Reading a nanobody interface on a pig CARD domain

The surface this nanobody covers is mostly helical, with nonpolar side chains set among polar and charged ones. It belongs to the CARD domain of a putative inhibitor of apoptosis from the pig, Sus scrofa. All structures and outcomes here come from a prediction model rather than from measurement, so real binding may differ.

The target sequence: EPPNDLSLIRKNRMALFQHLTCVLPILDSLLIARVISEQEHDVIKQKTQTSLQARELIDIILVKGNYAATIFKNSLQEIDPMLYKHLFVQQ

The starting nanobody: QVQLQESGGGLVQPGGSLRLSCAASGSTYSIYLMGWYRQAPGKQREPVAISANGGEKVYAEPVKGRFTISRDNAQNKVYLQMNSLKPEDTAVYYCWLLRIRSRKDSWGQGTQVTVSS

A model of the two together, with the target as the first chain:
């Protein structure tokens, strides 16, 4: 049974909190894809620490489901390919 | 710039099938998502299915098991096979593409799908 994108993100939740730094471009992709609202986007954007932004982003993806998870995974692959490979390829 | 051209919509009876096609022209060298959204009258445009460049597919719950998205990366085409159609599937269906790095999307003009007796 291959894991789905949501389960992979859940499995890597803590590593994403610690290492994800390019939060805002991924957040924009979710808004463009209509997965999150303007309000959800703005709440995360206003946080002053990248670690808080990453925590809220990952937690909102886990709430929104597989559609959001797929957008996140593909966005990470483009934006931070080294983190992508570390978390999703080399496990 | 990416331009999207849709085809395949129409009128069909409940239980019937349709296949939508969408061709993308323009950039072919970046990671992107392609998919289908739909909008029924008076409702918000909602996702139906997406296909990622790496082959992952995601479906909205109301269409799982009935719709199949497929993608031809060599020709930059995406397809939506719609089986077991229901009146609630009636909507304008839009092809959609997202270029992740530039954070720019593109939409087709829409193709009407009508499911009625």
């Amino acid at each position: 049974e291959p894991p789905n994108d949501l389960s992979l993100i859940r499995k890597n939740r803590m590593a994403l909190f610690q290492h994800l730094t390019c939060v805002l471009p991924i957040l924009d992709s979710l808004l463009i894809a209509r997965v999150i609202s303007e309000q959800e986007h703005d709440v995360i954007k206003q946080k002053t620490q990248t670690s808080l932004q990453a925590r809220e982003l990952i937690d909102i993806i886990l709430v929104k489901g597989n559609y959001a998870a797929t957008i996140f995974k593909n966005s990470l692959q483009e934006i931070d390919p080294m983190l992508y490979k570390h978390l999703f390829v080399q496990q | 710039q990416v331009q999207l051209q849709e085809s395949g919509g129409g009128l069909v009876q409940p239980g019937g099938s349709l296949r939508l096609s969408c061709a993308a022209s323009g950039s072919t060298y970046s990671i992107y998502l392609m998919g289908w959204y739909r909008q029924a009258p008076g409702k918000q445009r909602e996702p139906v299915a997406i296909s990622a460049n790496g082959g992952e597919k995601v479906y909205a719950e109301p269409v799982k098991g009935r719709f199949t998205i497929s993608r031809d990366n060599a020709q930059n085409k995406v397809y939506l096979q719609m089986n077991s159609l229901k009146p609630e599937d009636t909507a304008v269906y839009y092809c959609w593409l997202l270029r992740i790095r530039s954070r720019k999307d593109s939409w087709g003009q829409g193709t009407q799908v009508t499911v009625s007796s």

Residues are numbered sequentially along each chain, with no antibody numbering scheme. One part of the target's site runs from Pro25 to the loop residue Arg34, and the other from Tyr67 to Glu78, with Asp5 at the edge. The nanobody meets it with all three CDR loops and some framework residues. Every replacement is in the nanobody, and each mutant is compared with the parent, meaning the best design up to that point.

If R103A is tested, it should come out far behind the parent. The nanobody's Arg103, in CDR3, rests against the target's Pro25 and Asp28 and forms a salt bridge with the aspartate. Alanine has neither the reach nor the charge for this. The model cannot place the mutant reliably, though, so there are no new contacts to interpret.

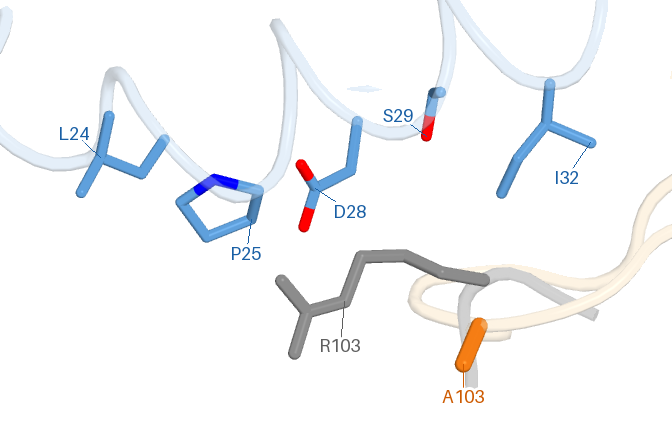
R103A, laid onto the parent's pose near the target's Pro25 and Asp28, with the old side chain in gray, the new one in orange and target residues in blue. These views use one predicted model apiece and draw its polar contacts as dashes; a bond that most other predictions lack is treated as absent in the text.

For the I31P mutant, the predicted strength of binding grows. Ile31 in CDR1 lies against the target's Gln77 and Glu78, while proline keeps only Glu78. Elsewhere, the nanobody's Arg103 stops packing against the target's Asp28. These losses do not explain a gain, although proline may help by stiffening the loop. This mutant becomes the parent.

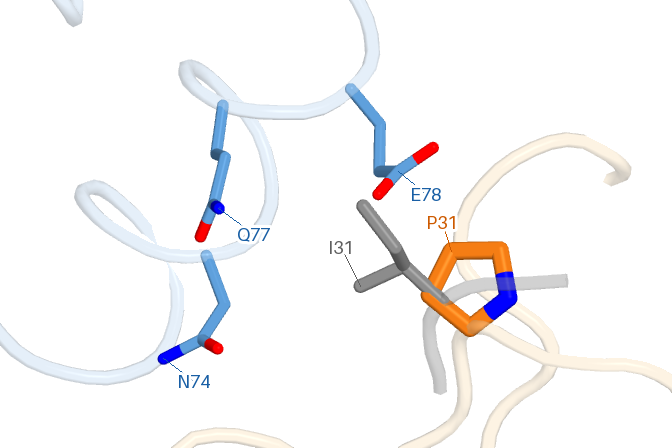
I31P beside the target's Gln77 and Glu78.

Carrying P31S+L33W+A52F, the modelled complex appears far more stable than the parent. In CDR1, Ser31 hydrogen bonds to the target's Glu78, which proline only leaned on. Trp33 keeps leucine's contacts with the target's Ile71 and Asn74 and extends to Ser75. In CDR2, Ala52 hardly reached the target's Asn74, whereas Phe52 lies across Thr70, Ile71 and Asn74.

The neighbors adjust too. The nanobody's Asn53 and Glu56 gain hydrogen bonds to the target's Glu78 and Asn74 respectively, and its Trp96 settles against Ile32. Its Ile50 and Val58 lose contact with the target's Tyr67 and Asn66 respectively, and its Arg101 loses a salt bridge to Glu78. Large rings covering more of the helix are a plausible source of the gain, but no single replacement can take the credit. All three pass into the new parent.

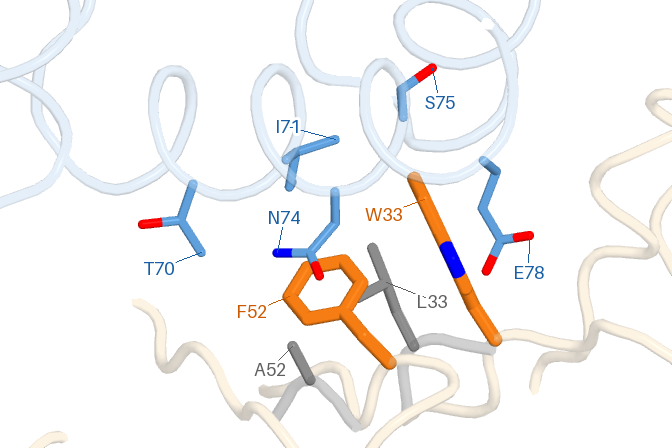
L33W and A52F against the target's Thr70, Ile71, Asn74, Ser75 and Glu78.

With R101T, the prediction comes out about level with the parent. Arg101 in CDR3 only brushes the target's Glu78 in this parent, and the shorter threonine makes no lasting contact with the target. There seems to be little to lose here, and with nothing gained, arginine stays.

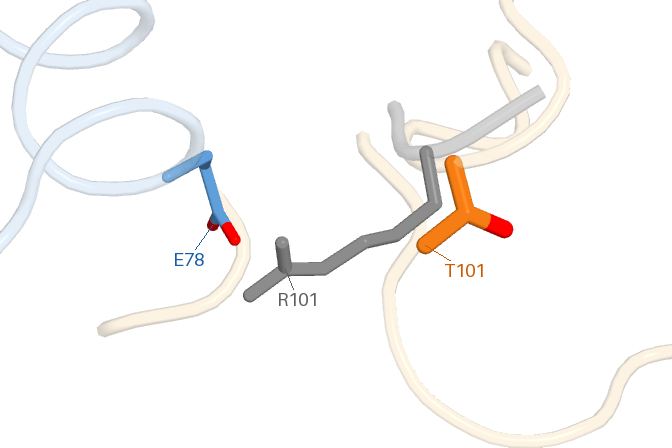
R101T near the target's Glu78.

For W33Y, the computed strength of binding shrinks sharply. Tyrosine at this CDR1 position hydrogen bonds to the backbone of the target's Asn74 and Ser75 and still rests on Asn74, but it gives up tryptophan's packing against Ile71 and Ser75. The broad indole ring is probably worth more than the new hydrogen bonds, so Trp33 is kept.

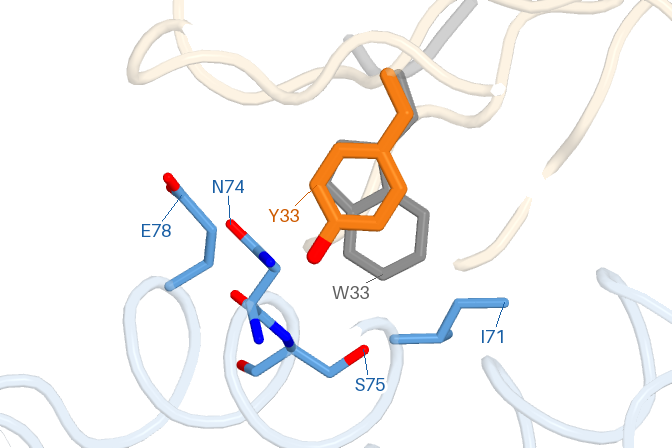
W33Y beside the target's Ile71, Asn74 and Ser75.

With I50V+N53K+E56Y, all in CDR2, the modelled complex looks much less stable than the parent. Ile50 sits against the target's Ile71, while the smaller valine only grazes it and Tyr67. Lys53 trades asparagine's hydrogen bond to the target's Glu78 for a faint touch, despite its complementary charge. Tyr56 loses glutamate's salt bridge to the target's Lys73 and hydrogen bond to Asn74, and merely skims Asn74, Gln77 and Tyr84. Every replacement loosens a contact, so the blame cannot be assigned to one. None is retained.

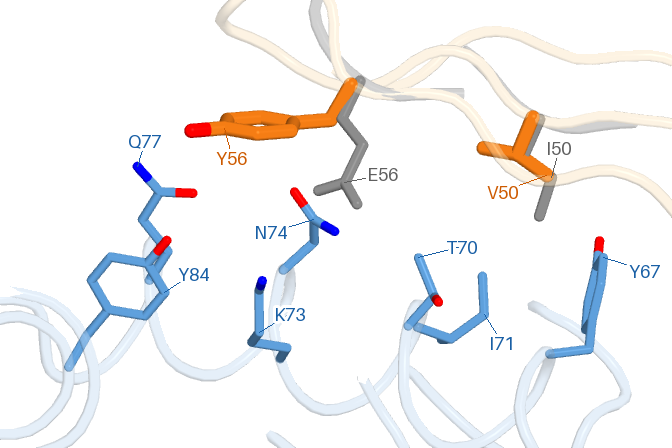
E56Y and I50V near the target's Tyr67, Ile71, Lys73, Asn74, Gln77 and Tyr84.

If Y59L+L98Q+R103M is tested, it should also fall far behind the parent. At position 59 in CDR2, leucine is as marginal to the target's Tyr67 as tyrosine was. In CDR3, Gln98 keeps leucine's contact with the target's Ile32 but sets a polar amide against a nonpolar side chain. Met103 still touches the target's Asp28, without arginine's salt bridge or its contact with Pro25.

Elsewhere, the nanobody's Ile100 picks up the target's Ile79, and its Arg45 moves away from the like charge of Arg34. Both sound helpful, yet they evidently do not compensate. The CDR3 replacements are the likelier culprits, though their effects cannot be separated, and the parent stands.

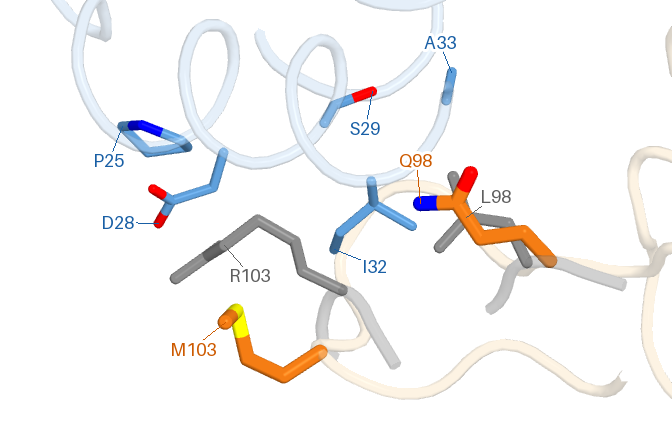
R103M and L98Q beside the target's Pro25, Asp28 and Ile32.

For I50W, the expected strength of binding drops steeply. Tryptophan in this CDR2 position keeps isoleucine's contact with the target's Ile71 and adds Tyr67. However, the nanobody's Phe52 comes off the target's Thr70, and its framework residues Tyr37 and Arg45 both draw away from Arg34. The ring may be too bulky for this spot, gaining a local contact by pushing its neighbors out of place. Ile50 remains.

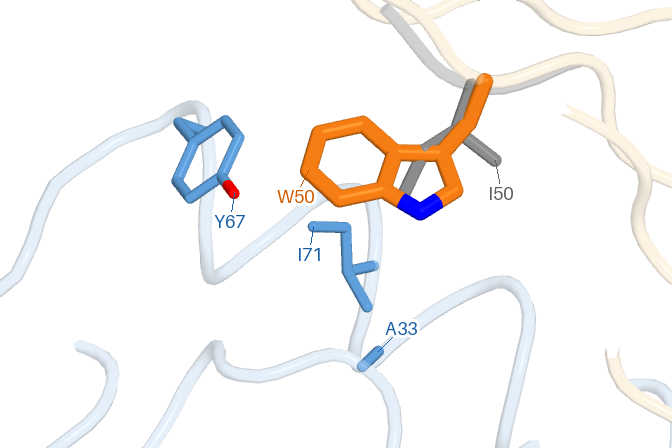
I50W beside the target's Tyr67 and Ile71.

Carrying E56Q, the complex is predicted to be about as stable as the parent. Glu56 in CDR2 has mixed surroundings on the target: a salt bridge to Lys73, a hydrogen bond to Asn74 and the repelling charge of Asp5 nearby. Glutamine gives up the salt bridge, but keeps the bond to Asn74, hydrogen bonds to Asp5 and rests on Thr70. The gains and losses seem to cancel, which suggests that the charge is optional. The parent keeps glutamate.

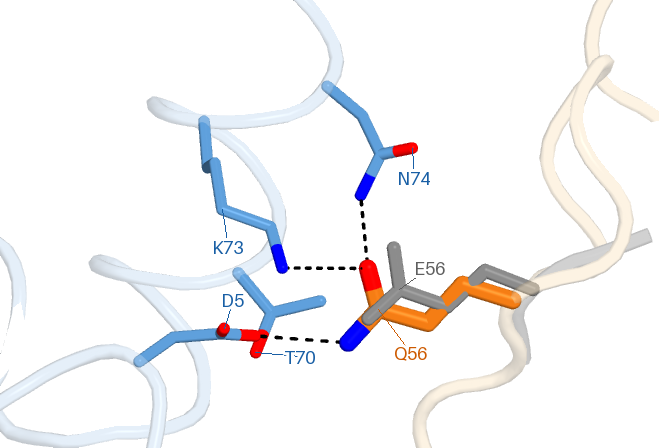
E56Q among the target's Asp5, Thr70, Lys73 and Asn74.

Put to the test, R103Y should come out behind the parent. Tyrosine preserves arginine's packing against the target's Pro25 and Asp28 and adds Ile32, but it cannot form the salt bridge. The extra contact from a rigid, flat ring apparently falls short of what arginine supplies, and the replacement is dropped.

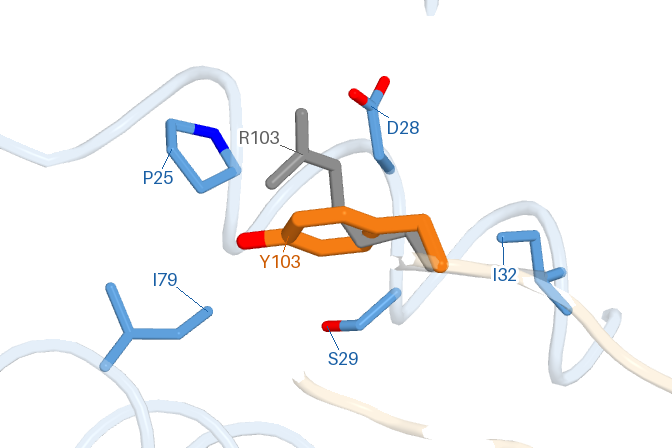
R103Y against the target's Pro25, Asp28 and Ile32.

For R103G, the predicted strength of binding declines. With no side chain, this CDR3 position loses the target's Pro25 and Asp28 and only just touches Ile32. Leaving that patch uncovered is the likely cost, although the contacts do not say why glycine fares less badly than alanine. The parent is unchanged.

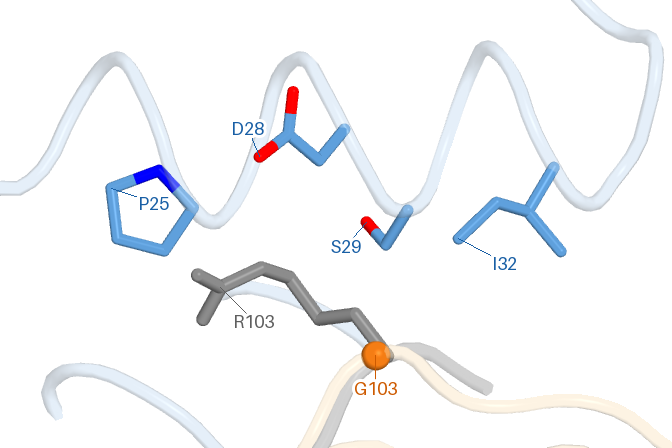
R103G near the target's Pro25, Asp28 and Ile32.

With E56L, the computed complex appears far less stable than the parent. Leucine can make neither glutamate's salt bridge to the target's Lys73 nor its hydrogen bond to Asn74, and it has only glancing contact with Asn74 and Gln77. The nanobody's Ile50 also slips off the target's Ile71. Since glutamine is tolerated, the problem is probably the loss of hydrogen bonding more than the loss of charge. Glu56 stays.

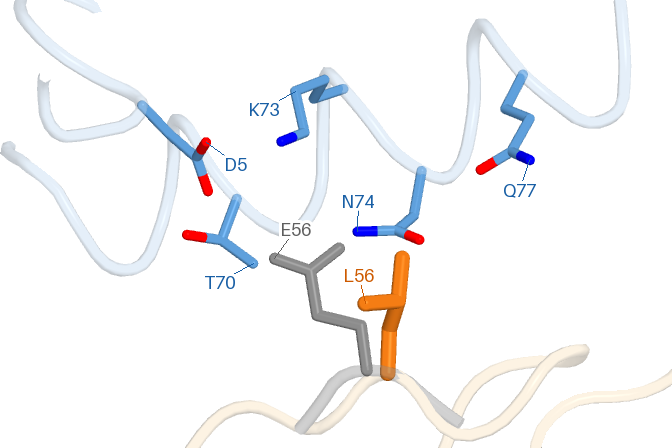
E56L near the target's Lys73, Asn74 and Gln77.

If S31D is tested, it should trail the parent. Ser31 in CDR1 hydrogen bonds to the target's Glu78, and aspartate swaps that bond for a negative charge beside another negative charge. Repulsion is the natural reading, and serine is retained.

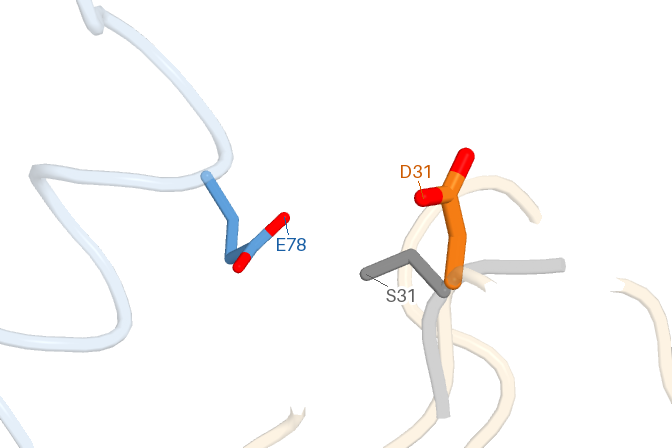
S31D next to the target's Glu78.

For R103L, the modelled strength of binding rises. Leucine gives up arginine's packing and salt bridge with the target's Asp28, keeps Pro25, and gains Ser29 and Ile32. Nearby in CDR3, the nanobody's Arg101 recovers its salt bridge to the target's Glu78. The bridge to Asp28 is therefore dispensable. A compact, branched side chain may fit between Pro25 and Ile32 in a way that alanine and glycine are too small for and tyrosine is the wrong shape for. Methionine, tried only alongside other replacements, packs against neither. This mutant becomes the parent.

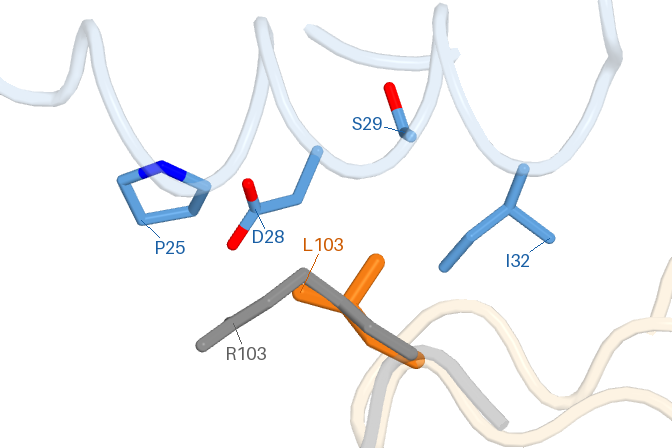
R103L against the target's Pro25, Ser29 and Ile32.

Carrying V58L, the predicted complex looks about as stable as this new parent. Leucine in CDR2 keeps valine's contacts with the target's Tyr67 and Thr70 and reaches Ile71, while the nanobody's Ile50 loses its own contact with Ile71. One residue seems simply to take over from another, so Val58 is left in place.

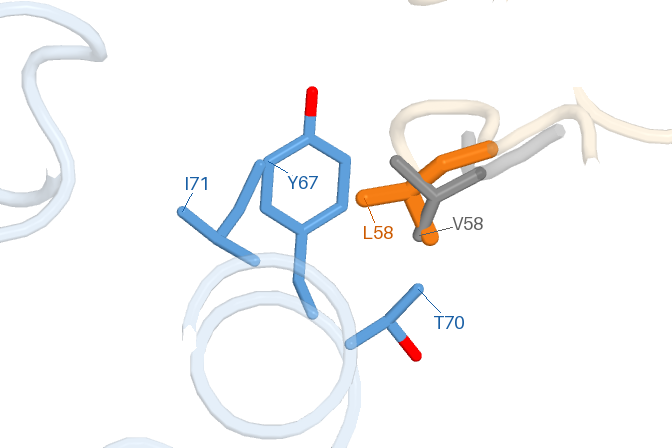
V58L beside the target's Tyr67, Thr70 and Ile71.

If F52Y is tested, it should land far behind the parent. The CDR2 ring still lies on the target's Ile71 and Asn74 but loses Thr70, and the nanobody's Leu103 comes away from Pro25. Tyrosine adds only a hydroxyl, so the size of the drop suggests a snug site with no place for a polar tip. Phenylalanine is kept.

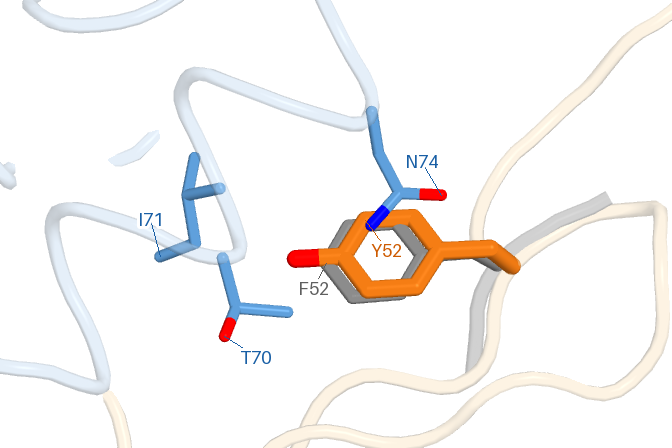
F52Y beside the target's Thr70, Ile71 and Asn74.

For F52Q, the expected strength of binding falls heavily. Flexible, polar glutamine replaces the ring that covers the target's Thr70, Ile71 and Asn74. The model finds no trustworthy arrangement for this complex, so the new contacts are unknown, but the result fits a preference for a nonpolar ring here. Phe52 stays.

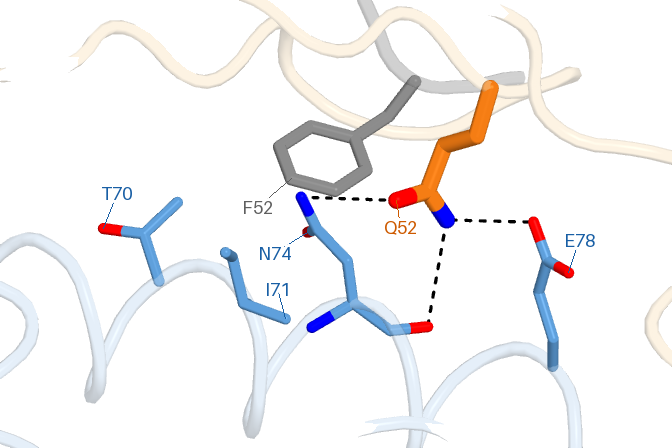
F52Q near the target's Thr70, Ile71 and Asn74.

The best design overall is the R103L mutant, which differs from the start by I31S+L33W+A52F+R103L. It is predicted to bind far better than the starting nanobody, and its interface is modelled with confidence.

Its sequence: QVQLQESGGGLVQPGGSLRLSCAASGSTYSSYWMGWYRQAPGKQREPVAISFNGGEKVYAEPVKGRFTISRDNAQNKVYLQMNSLKPEDTAVYYCWLLRIRSLKDSWGQGTQVTVSS

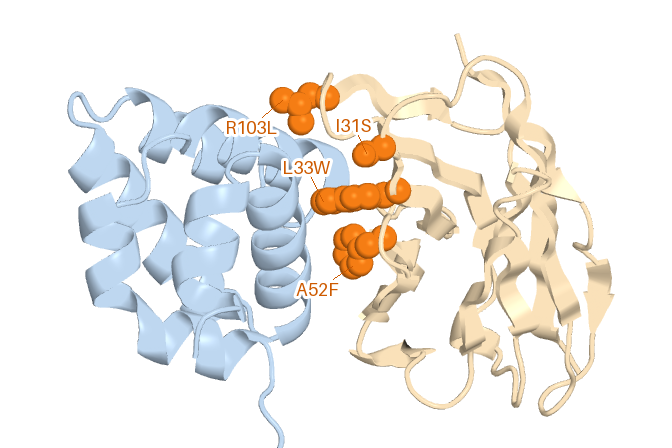
The whole final complex, with the target in pale blue, the nanobody in pale orange and the side chains that differ from the start as orange spheres.

On this target, the predictions favor close, largely nonpolar cover of two patches. Over the target's Thr70, Ile71, Asn74 and Ser75, they favor tryptophan at nanobody position 33 and phenylalanine at 52, supported by isoleucine at 50 and valine or leucine at 58. Over the target's Pro25, Ser29 and Ile32, they favor leucine at 103, with arginine the next best of those tried. Around these patches, the final model has the nanobody's Trp96 on the target's Ile32 and Ala33, its Tyr37 hydrogen bonded to the backbone of Ala33, and its Pro47 on Tyr67.

At the polar rim, the predictions favor glutamate or glutamine at nanobody position 56, either of which can hydrogen bond to the target's Asn74. They argue against leucine there, and against an acidic side chain at 31, next to the target's Glu78. They also disfavor tyrosine at 33, a polar group at 52, a bulky ring at 50, and either a tiny side chain or tyrosine at 103. An added contact or hydrogen bond is no guarantee of a better prediction, especially when it disturbs the packing around it.